Researcher: The target is a thioesterase domain-containing protein from Actinomycetota, possibly just one domain of it.

Target sequence: MTADSYLATTELGPFATKLGIAVQEVGPTRCVATMPVEGNTQPLGILHGGANAALAETAGSLAGRAQALAVGASAAVGVDLSVTHHRAARSGQLTATATAAHLGRTIATYDITIVDDAGRRTASARLTLLLLTGTR

Starting 80-residue minibinder: QRYEATFKVTTKEGEIIEKKKEAEPHPVDDVVYAGVVVVYKGKQRIIEAVYDIKEKRIIALEVTGPGLEAEAEIKPLPNQ

This is the structural model for those sequences.
């Protein structure tokens, strides 16, 4: 096992753990997370669209939490998530990359790209988070 | 200017894990952020630190979940 861990399990809470989401990189400008297709399929054997959304929100929310910490906000809460599913996935691992579109002190917005093992884009998402101010 | 973060993570069992990574200044604010992932009891844990460039000190340090304590140092690297 590498020092950065490649296990599919995270301490992001029971939902992300159930989906096998693993964090590869975290920061206010960028977050990379992975999720297996196996165990996350709808009845026809294609990745469930809701699993795409959960992966996108996890990657974007971790970046937003990092932004909240960087600016002294007390929390980051998601207020809008939009996901477009471009390509079906039947096996392997999905990689979400959240990249900052806006880094404010009250609002952070991330673009998320999800790719399969061949590097093909399977989904696009945008997550907007509200940064809550207050004492830490 | 580039920065290096060093995390010293101590487990409840007394084990010590050291992580180093290059950190970069925030593109908007006068801080430097570093985040690392460690595996503890088979699960990923995230450790994050924020360094204030003007005050030259760590101003935030967070660890997800119980059972880990962390210390962090962020220092400028000597080259350009």

Where does the binder sit?

Modeller: Its strands lie against the target's Ala22 to Gly27 strand and a helical surface bearing Leu62, Ala66, Leu69 and Ala70. A binder loop reaches target Pro28, Thr29, Leu103 and Arg105. These structures and all the binding effects, however plausible, are computed rather than measured.

Researcher: Does D29E leave binding increased, decreased or unchanged?

Modeller: Increased, by prediction. Binder loop residue Asp29 forms a salt bridge with target Arg105. Glutamate keeps it and also touches target Val71, probably thanks to its extra methylene. This mutant becomes the template, the best design so far, on which further edits are made.

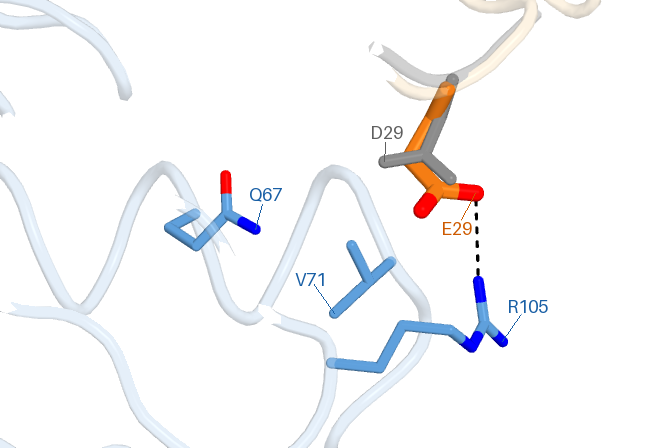
D29E, with the old side chain gray, the new one orange, and target Gln67, Val71 and Arg105 blue. In every panel, a dashed line is a polar contact in that particular model; the text counts only contacts that most of the models share.

Researcher: Is binding better after P27L/E29Y/K43N/Q44L, or not?

Modeller: Not. It's predicted to be far worse, with no reliable placement on the target. In the template, loop residue Pro27 rests on target Thr29 and Leu103, while Gln44 in strand 4 hydrogen-bonds to the backbone of target Ile21 and Val23. A leucine side chain cannot make those bonds, and tyrosine lacks Glu29's charge, but no single cause is isolated.

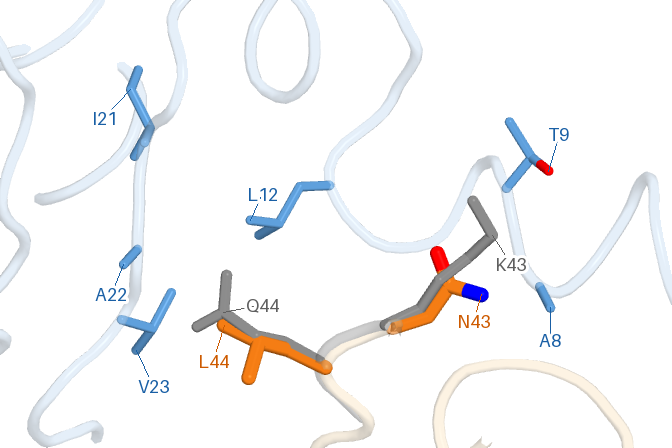
Q44L and K43N overlaid on the template's pose, near target Thr9, Ile21, Ala22 and Val23.

Researcher: What is your best estimate: does H26N/Y33Q/V50F/E62I strengthen, weaken or preserve binding?

Modeller: Weakens it greatly, by this estimate, leaving no trustworthy complex. The template's loop residue His26 contacts target Pro28, Gln67 and Leu103, and Tyr33 in strand 3 covers target Gly27, Pro28 and Ala66. Losing both rings may cost packing, while phenylalanine may crowd Val50's place against target Leu69 and Ala70.

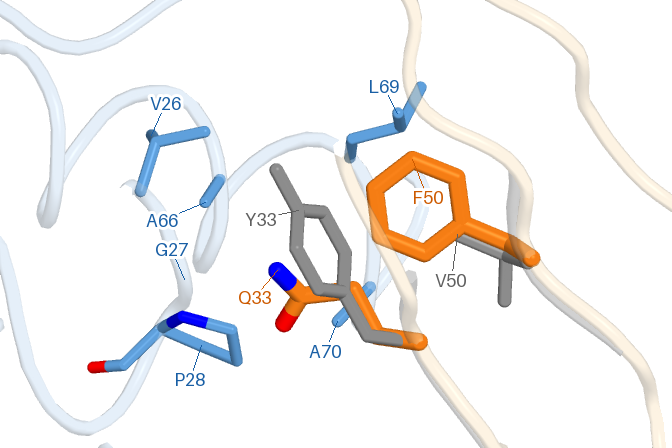
Y33Q and V50F overlaid on the template's pose, near target Gly27, Pro28, Ala66, Leu69 and Ala70.

Researcher: I'm curious whether G35W/Q44Y/E48M/G65K holds the target more firmly than the template does.

Modeller: No, far less firmly in the prediction, and its position is uncertain. Binder Gly35 in strand 3 only grazes target Val26, yet there may be no room for tryptophan. Replacing Gln44 could also disrupt its bonds to the target backbone.

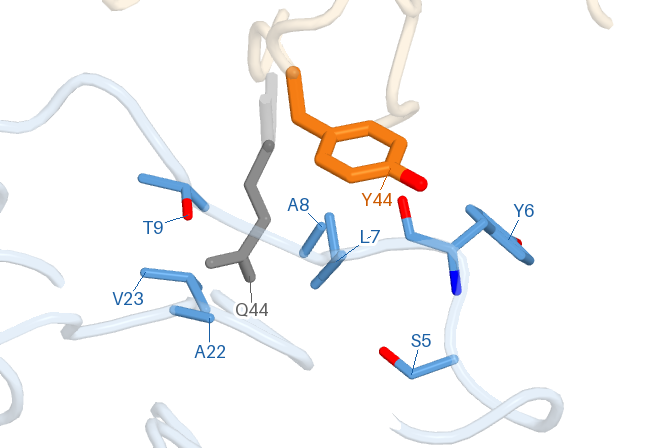
Q44Y with target Ser5 to Thr9, Ala22 and Val23.

Researcher: Can I order V37I/E62A/V63I/T64S without worrying about losing binding?

Modeller: Yes, as far as predictions go: binding should improve. In strand 3, the larger Ile37 keeps target Val23 and adds Gln24. In strand 5, Ala62 still meets target Leu69, while Ile63 has no lasting contact. Loop residue Ser64 only skims the target. The binder shifts, bringing its Leu61 onto target Met1 and its Glu24 off target Pro28. Extra nonpolar packing and less charge beside Leu69 may help, though the credit belongs to the group. This mutant becomes the template.

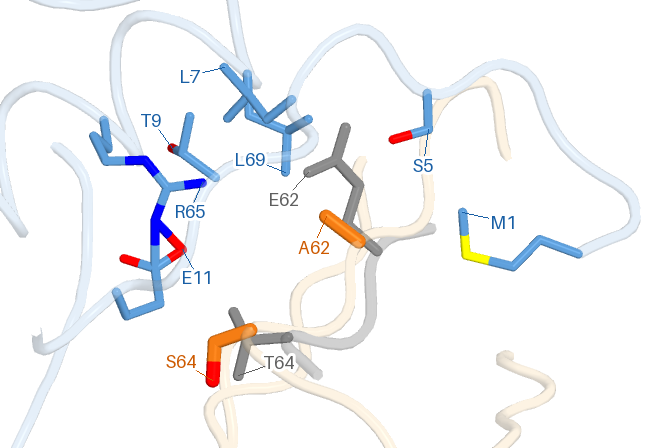
E62A and T64S with target Met1, Thr9, Glu11, Arg65 and Leu69.

Researcher: How would you classify the effect of E24K/V31L/Q44E/A62F on binding?

Modeller: Sharply decreased, as computed, with no dependable pose. The template's Glu24 hydrogen-bonds to target Thr29, and its Gln44 to the backbone of target Val23. Both bonds are at risk, and phenylalanine may not fit where Ala62 meets target Leu69.

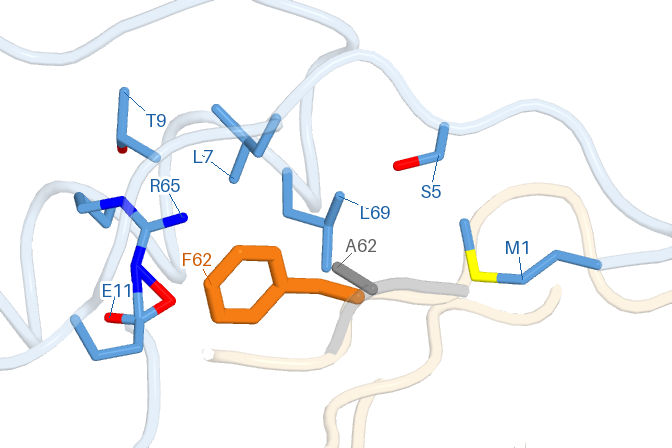
A62F overlaid on the template's pose, near target Leu7, Arg65 and Leu69.

Researcher: Is binding better after V28N/I37V/Q44E/I46Q?

Modeller: No, it's modelled as much worse, and the binder cannot be placed reliably. Ile46 in strand 4 normally sits against target Leu62, a greasy partner that probably suits glutamine poorly. Glutamate at binder position 44 also lacks glutamine's hydrogen-bond donor. Either could contribute, as could the other edits.

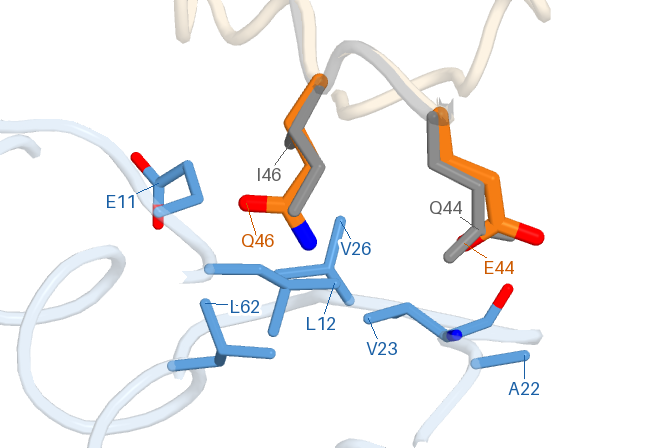
I46Q and Q44E overlaid on the template's pose, near target Ala22, Val23, Val26 and Leu62.

Researcher: Would you estimate that T10K/E29D/I59L/A62S strengthens, weakens or preserves binding?

Modeller: Weakens, by this estimate. Binder Asp29 keeps the bridge to target Arg105 but loses Val71, and binder Leu61 leaves target Met1. Leu59 and Ser62 gain hydrogen bonds to the backbone of target Ser5 and Leu7, respectively, apparently without making up for the lost packing. That fits the earlier preference for Glu29.

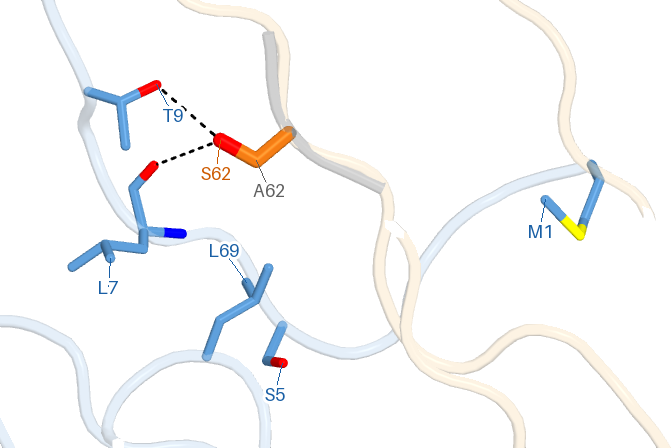
A62S with target Met1, Ser5, Leu7 and Leu69.

Researcher: Does H26P/I46A/I59V/I63M leave the target more firmly bound?

Modeller: No, much less firmly, the prediction says. Binder Pro26 keeps none of histidine's contacts, and Ala46 meets target Thr10 instead of Leu62. The pose moves, losing packing on target Gln24, Thr29 and Val71. Binder Glu24 finds new contacts but approaches the like-charged target Glu25. Removing the ring and the bulky isoleucine together plausibly lets the binder slide.

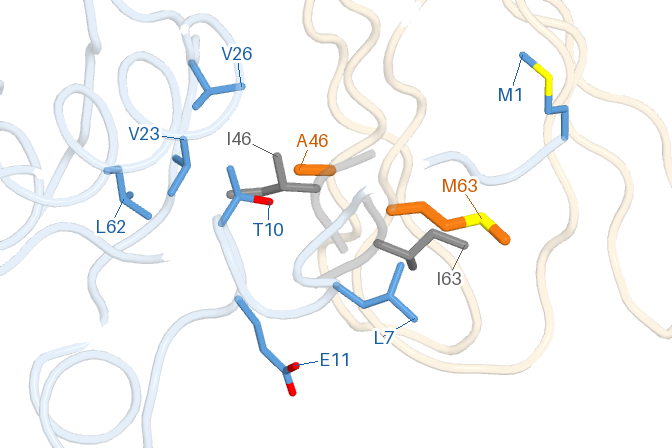
I46A and I63M with target Leu7, Thr10 and Leu62.

Researcher: Can I order Y33L/Q44R/E48R/L61M and expect to keep binding?

Modeller: No, predicted binding drops steeply, and no convincing arrangement emerges. Leucine lacks the flat ring that binder Tyr33 lays over target Gly27 and Pro28. Glu48 in strand 4 lies against target Leu69, and arginine there might repel nearby target Arg65. The individual effects remain unresolved.

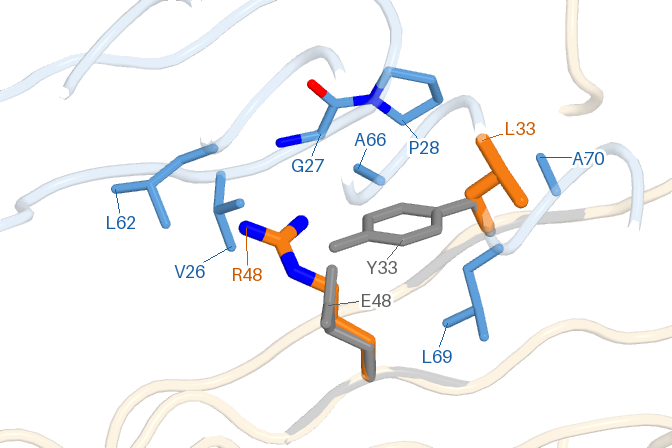
E48R and Y33L overlaid on the template's pose, near target Gly27, Pro28, Ala66 and Leu69.

Researcher: Is binding increased, decreased or unchanged with Y33F/I37Y/V50M/S64D?

Modeller: Greatly decreased, by prediction, with the pose in doubt. Binder position 33 keeps its ring but loses the hydroxyl. Larger residues replace Ile37, against target Val23 and Gln24, and Val50, against target Leu69 and Ala70. Crowding is plausible, but the hydroxyl or the new charge could matter too.

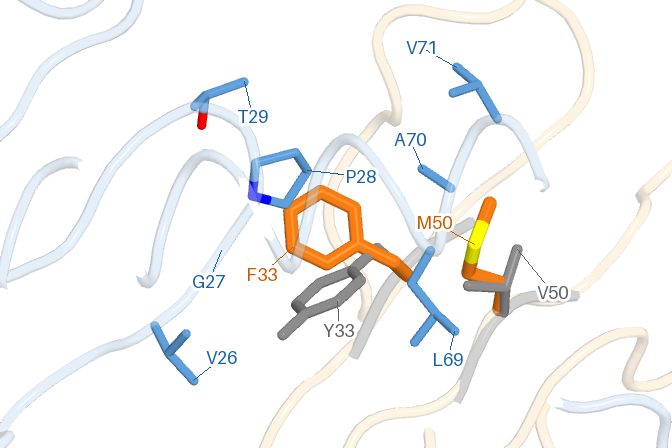
Y33F and V50M overlaid on the template's pose, near target Gly27, Pro28, Leu69 and Ala70.

Researcher: Does E24A/E29R/I46V/I63L make binding better, or not?

Modeller: Not. It's predicted to be worse. Binder Arg29 still touches target Val71, but puts a positive charge beside target Arg105. Ala24 loses the bond to target Thr29, and Val46 no longer reaches target Leu62. These losses seem to outweigh new backbone hydrogen bonds from binder Ile59 and Leu63, and a salt bridge from binder Arg57 to target Asp4.

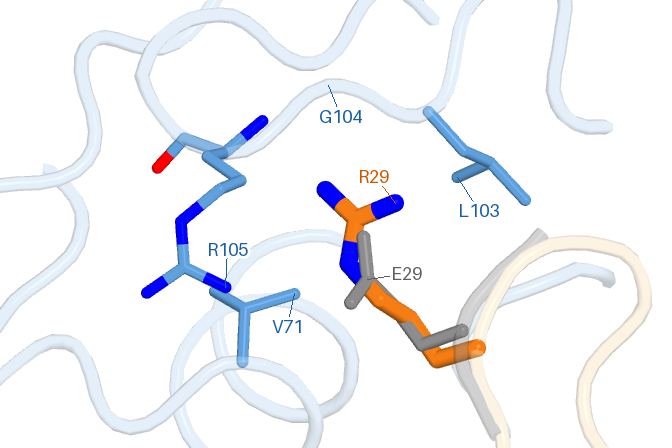
E29R with target Val71, Leu103, Gly104 and Arg105.

Researcher: What is your estimate for P27S: stronger, weaker or preserved binding?

Modeller: Weaker, by this estimate. Serine gives up proline's contacts with target Thr29 and Leu103, and neighbouring binder His26 loses its packing on target Pro28 and Leu103. This suggests that proline's rigid ring both touches the target and holds the loop in shape.

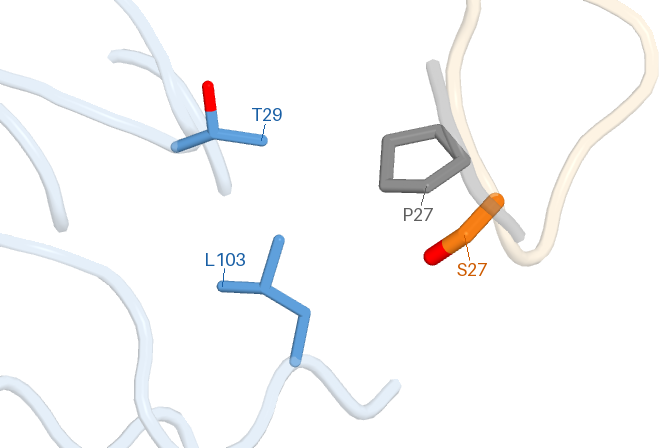
P27S with target Thr29 and Leu103.

Researcher: I wonder whether E48D holds the target more firmly than the template does.

Modeller: No, about as firmly, as modelled. Binder Asp48 stays against target Leu69 and gains a salt bridge with target Arg65 as the pose shifts. The contacts don't explain why that brings no benefit. The template keeps Glu48.

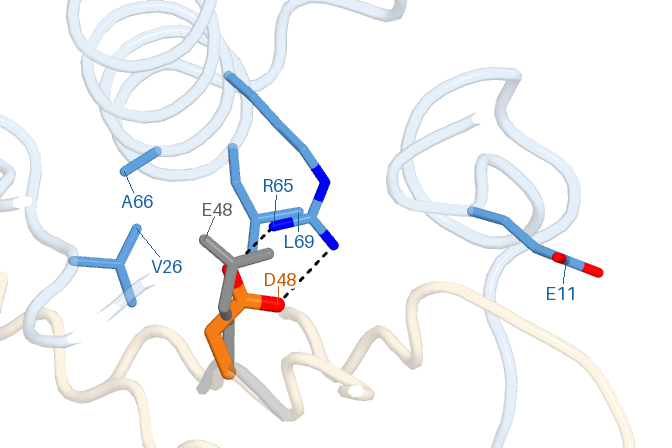
E48D with target Arg65, Ala66 and Leu69.

Researcher: Can I order I46H without risking binding?

Modeller: No, binding is expected to fall sharply, and this edit alone leaves no credible pose. Binder Ile46 offers target Leu62 a branched hydrocarbon surface. Histidine's flat, more polar ring probably suits that spot in neither shape nor chemistry.

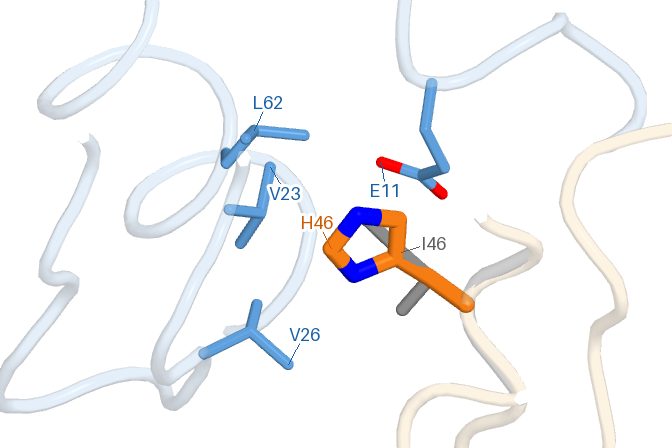
I46H overlaid on the template's pose, near target Val23, Val26 and Leu62.

Researcher: How would you classify binding after H26A?

Modeller: Decreased, in the prediction. Alanine loses histidine's packing on target Pro28 and Leu103 and its hydrogen bond to Gln67, merely brushing Ala70. Binder Leu61 also leaves target Met1. Binder Glu24 and Val28 pick up target Pro28 and Gly104, respectively, but apparently cannot replace the ring.

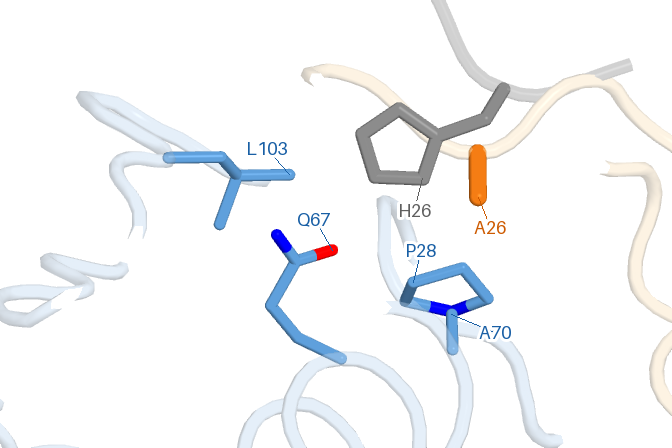
H26A with target Pro28, Gln67, Ala70 and Leu103.

Researcher: Which design comes out best overall?

Modeller: The one carrying D29E/V37I/E62A/V63I/T64S. Its predicted binding is far better than the starting design's, and its interface is modelled with confidence.

Its sequence: QRYEATFKVTTKEGEIIEKKKEAEPHPVEDVVYAGVIVVYKGKQRIIEAVYDIKEKRIIALAISGPGLEAEAEIKPLPNQ

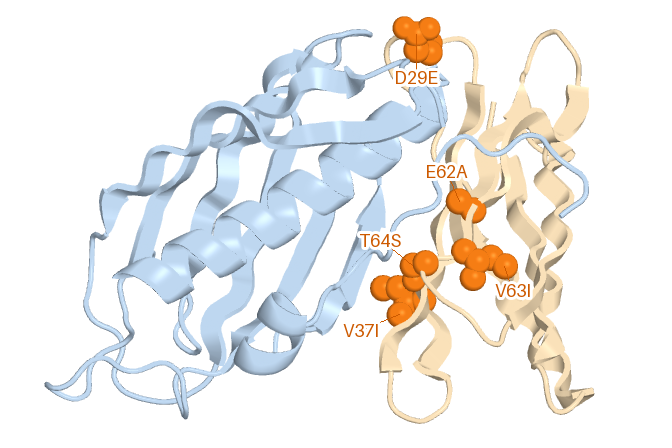
The whole final complex, with the target pale blue, the binder pale orange and side chains that differ from the start as orange spheres.

Researcher: What does this target want from a binder?

Modeller: Single edits give the clearest guidance. The predictions favor His26 for packing and hydrogen bonding around target Pro28, Gln67 and Leu103, with a rigid Pro27 beside it. They favor Glu29, an acid long enough to reach both target Val71 and Arg105, and hydrophobic Ile46 against target Leu62. Binder position 48 accepts either acid.

Less certainly, grouped edits favor Tyr33 over target Gly27 and Pro28, Gln44's amide at the target backbone, Ile37 against target Val23 and Gln24, and compact, nonpolar Val50 and Ala62 around target Leu69. The predictions argue against polar replacements at binder position 46, trimming the loop's rings, positive charge facing target Arg105, and trading established packing for extra hydrogen bonds.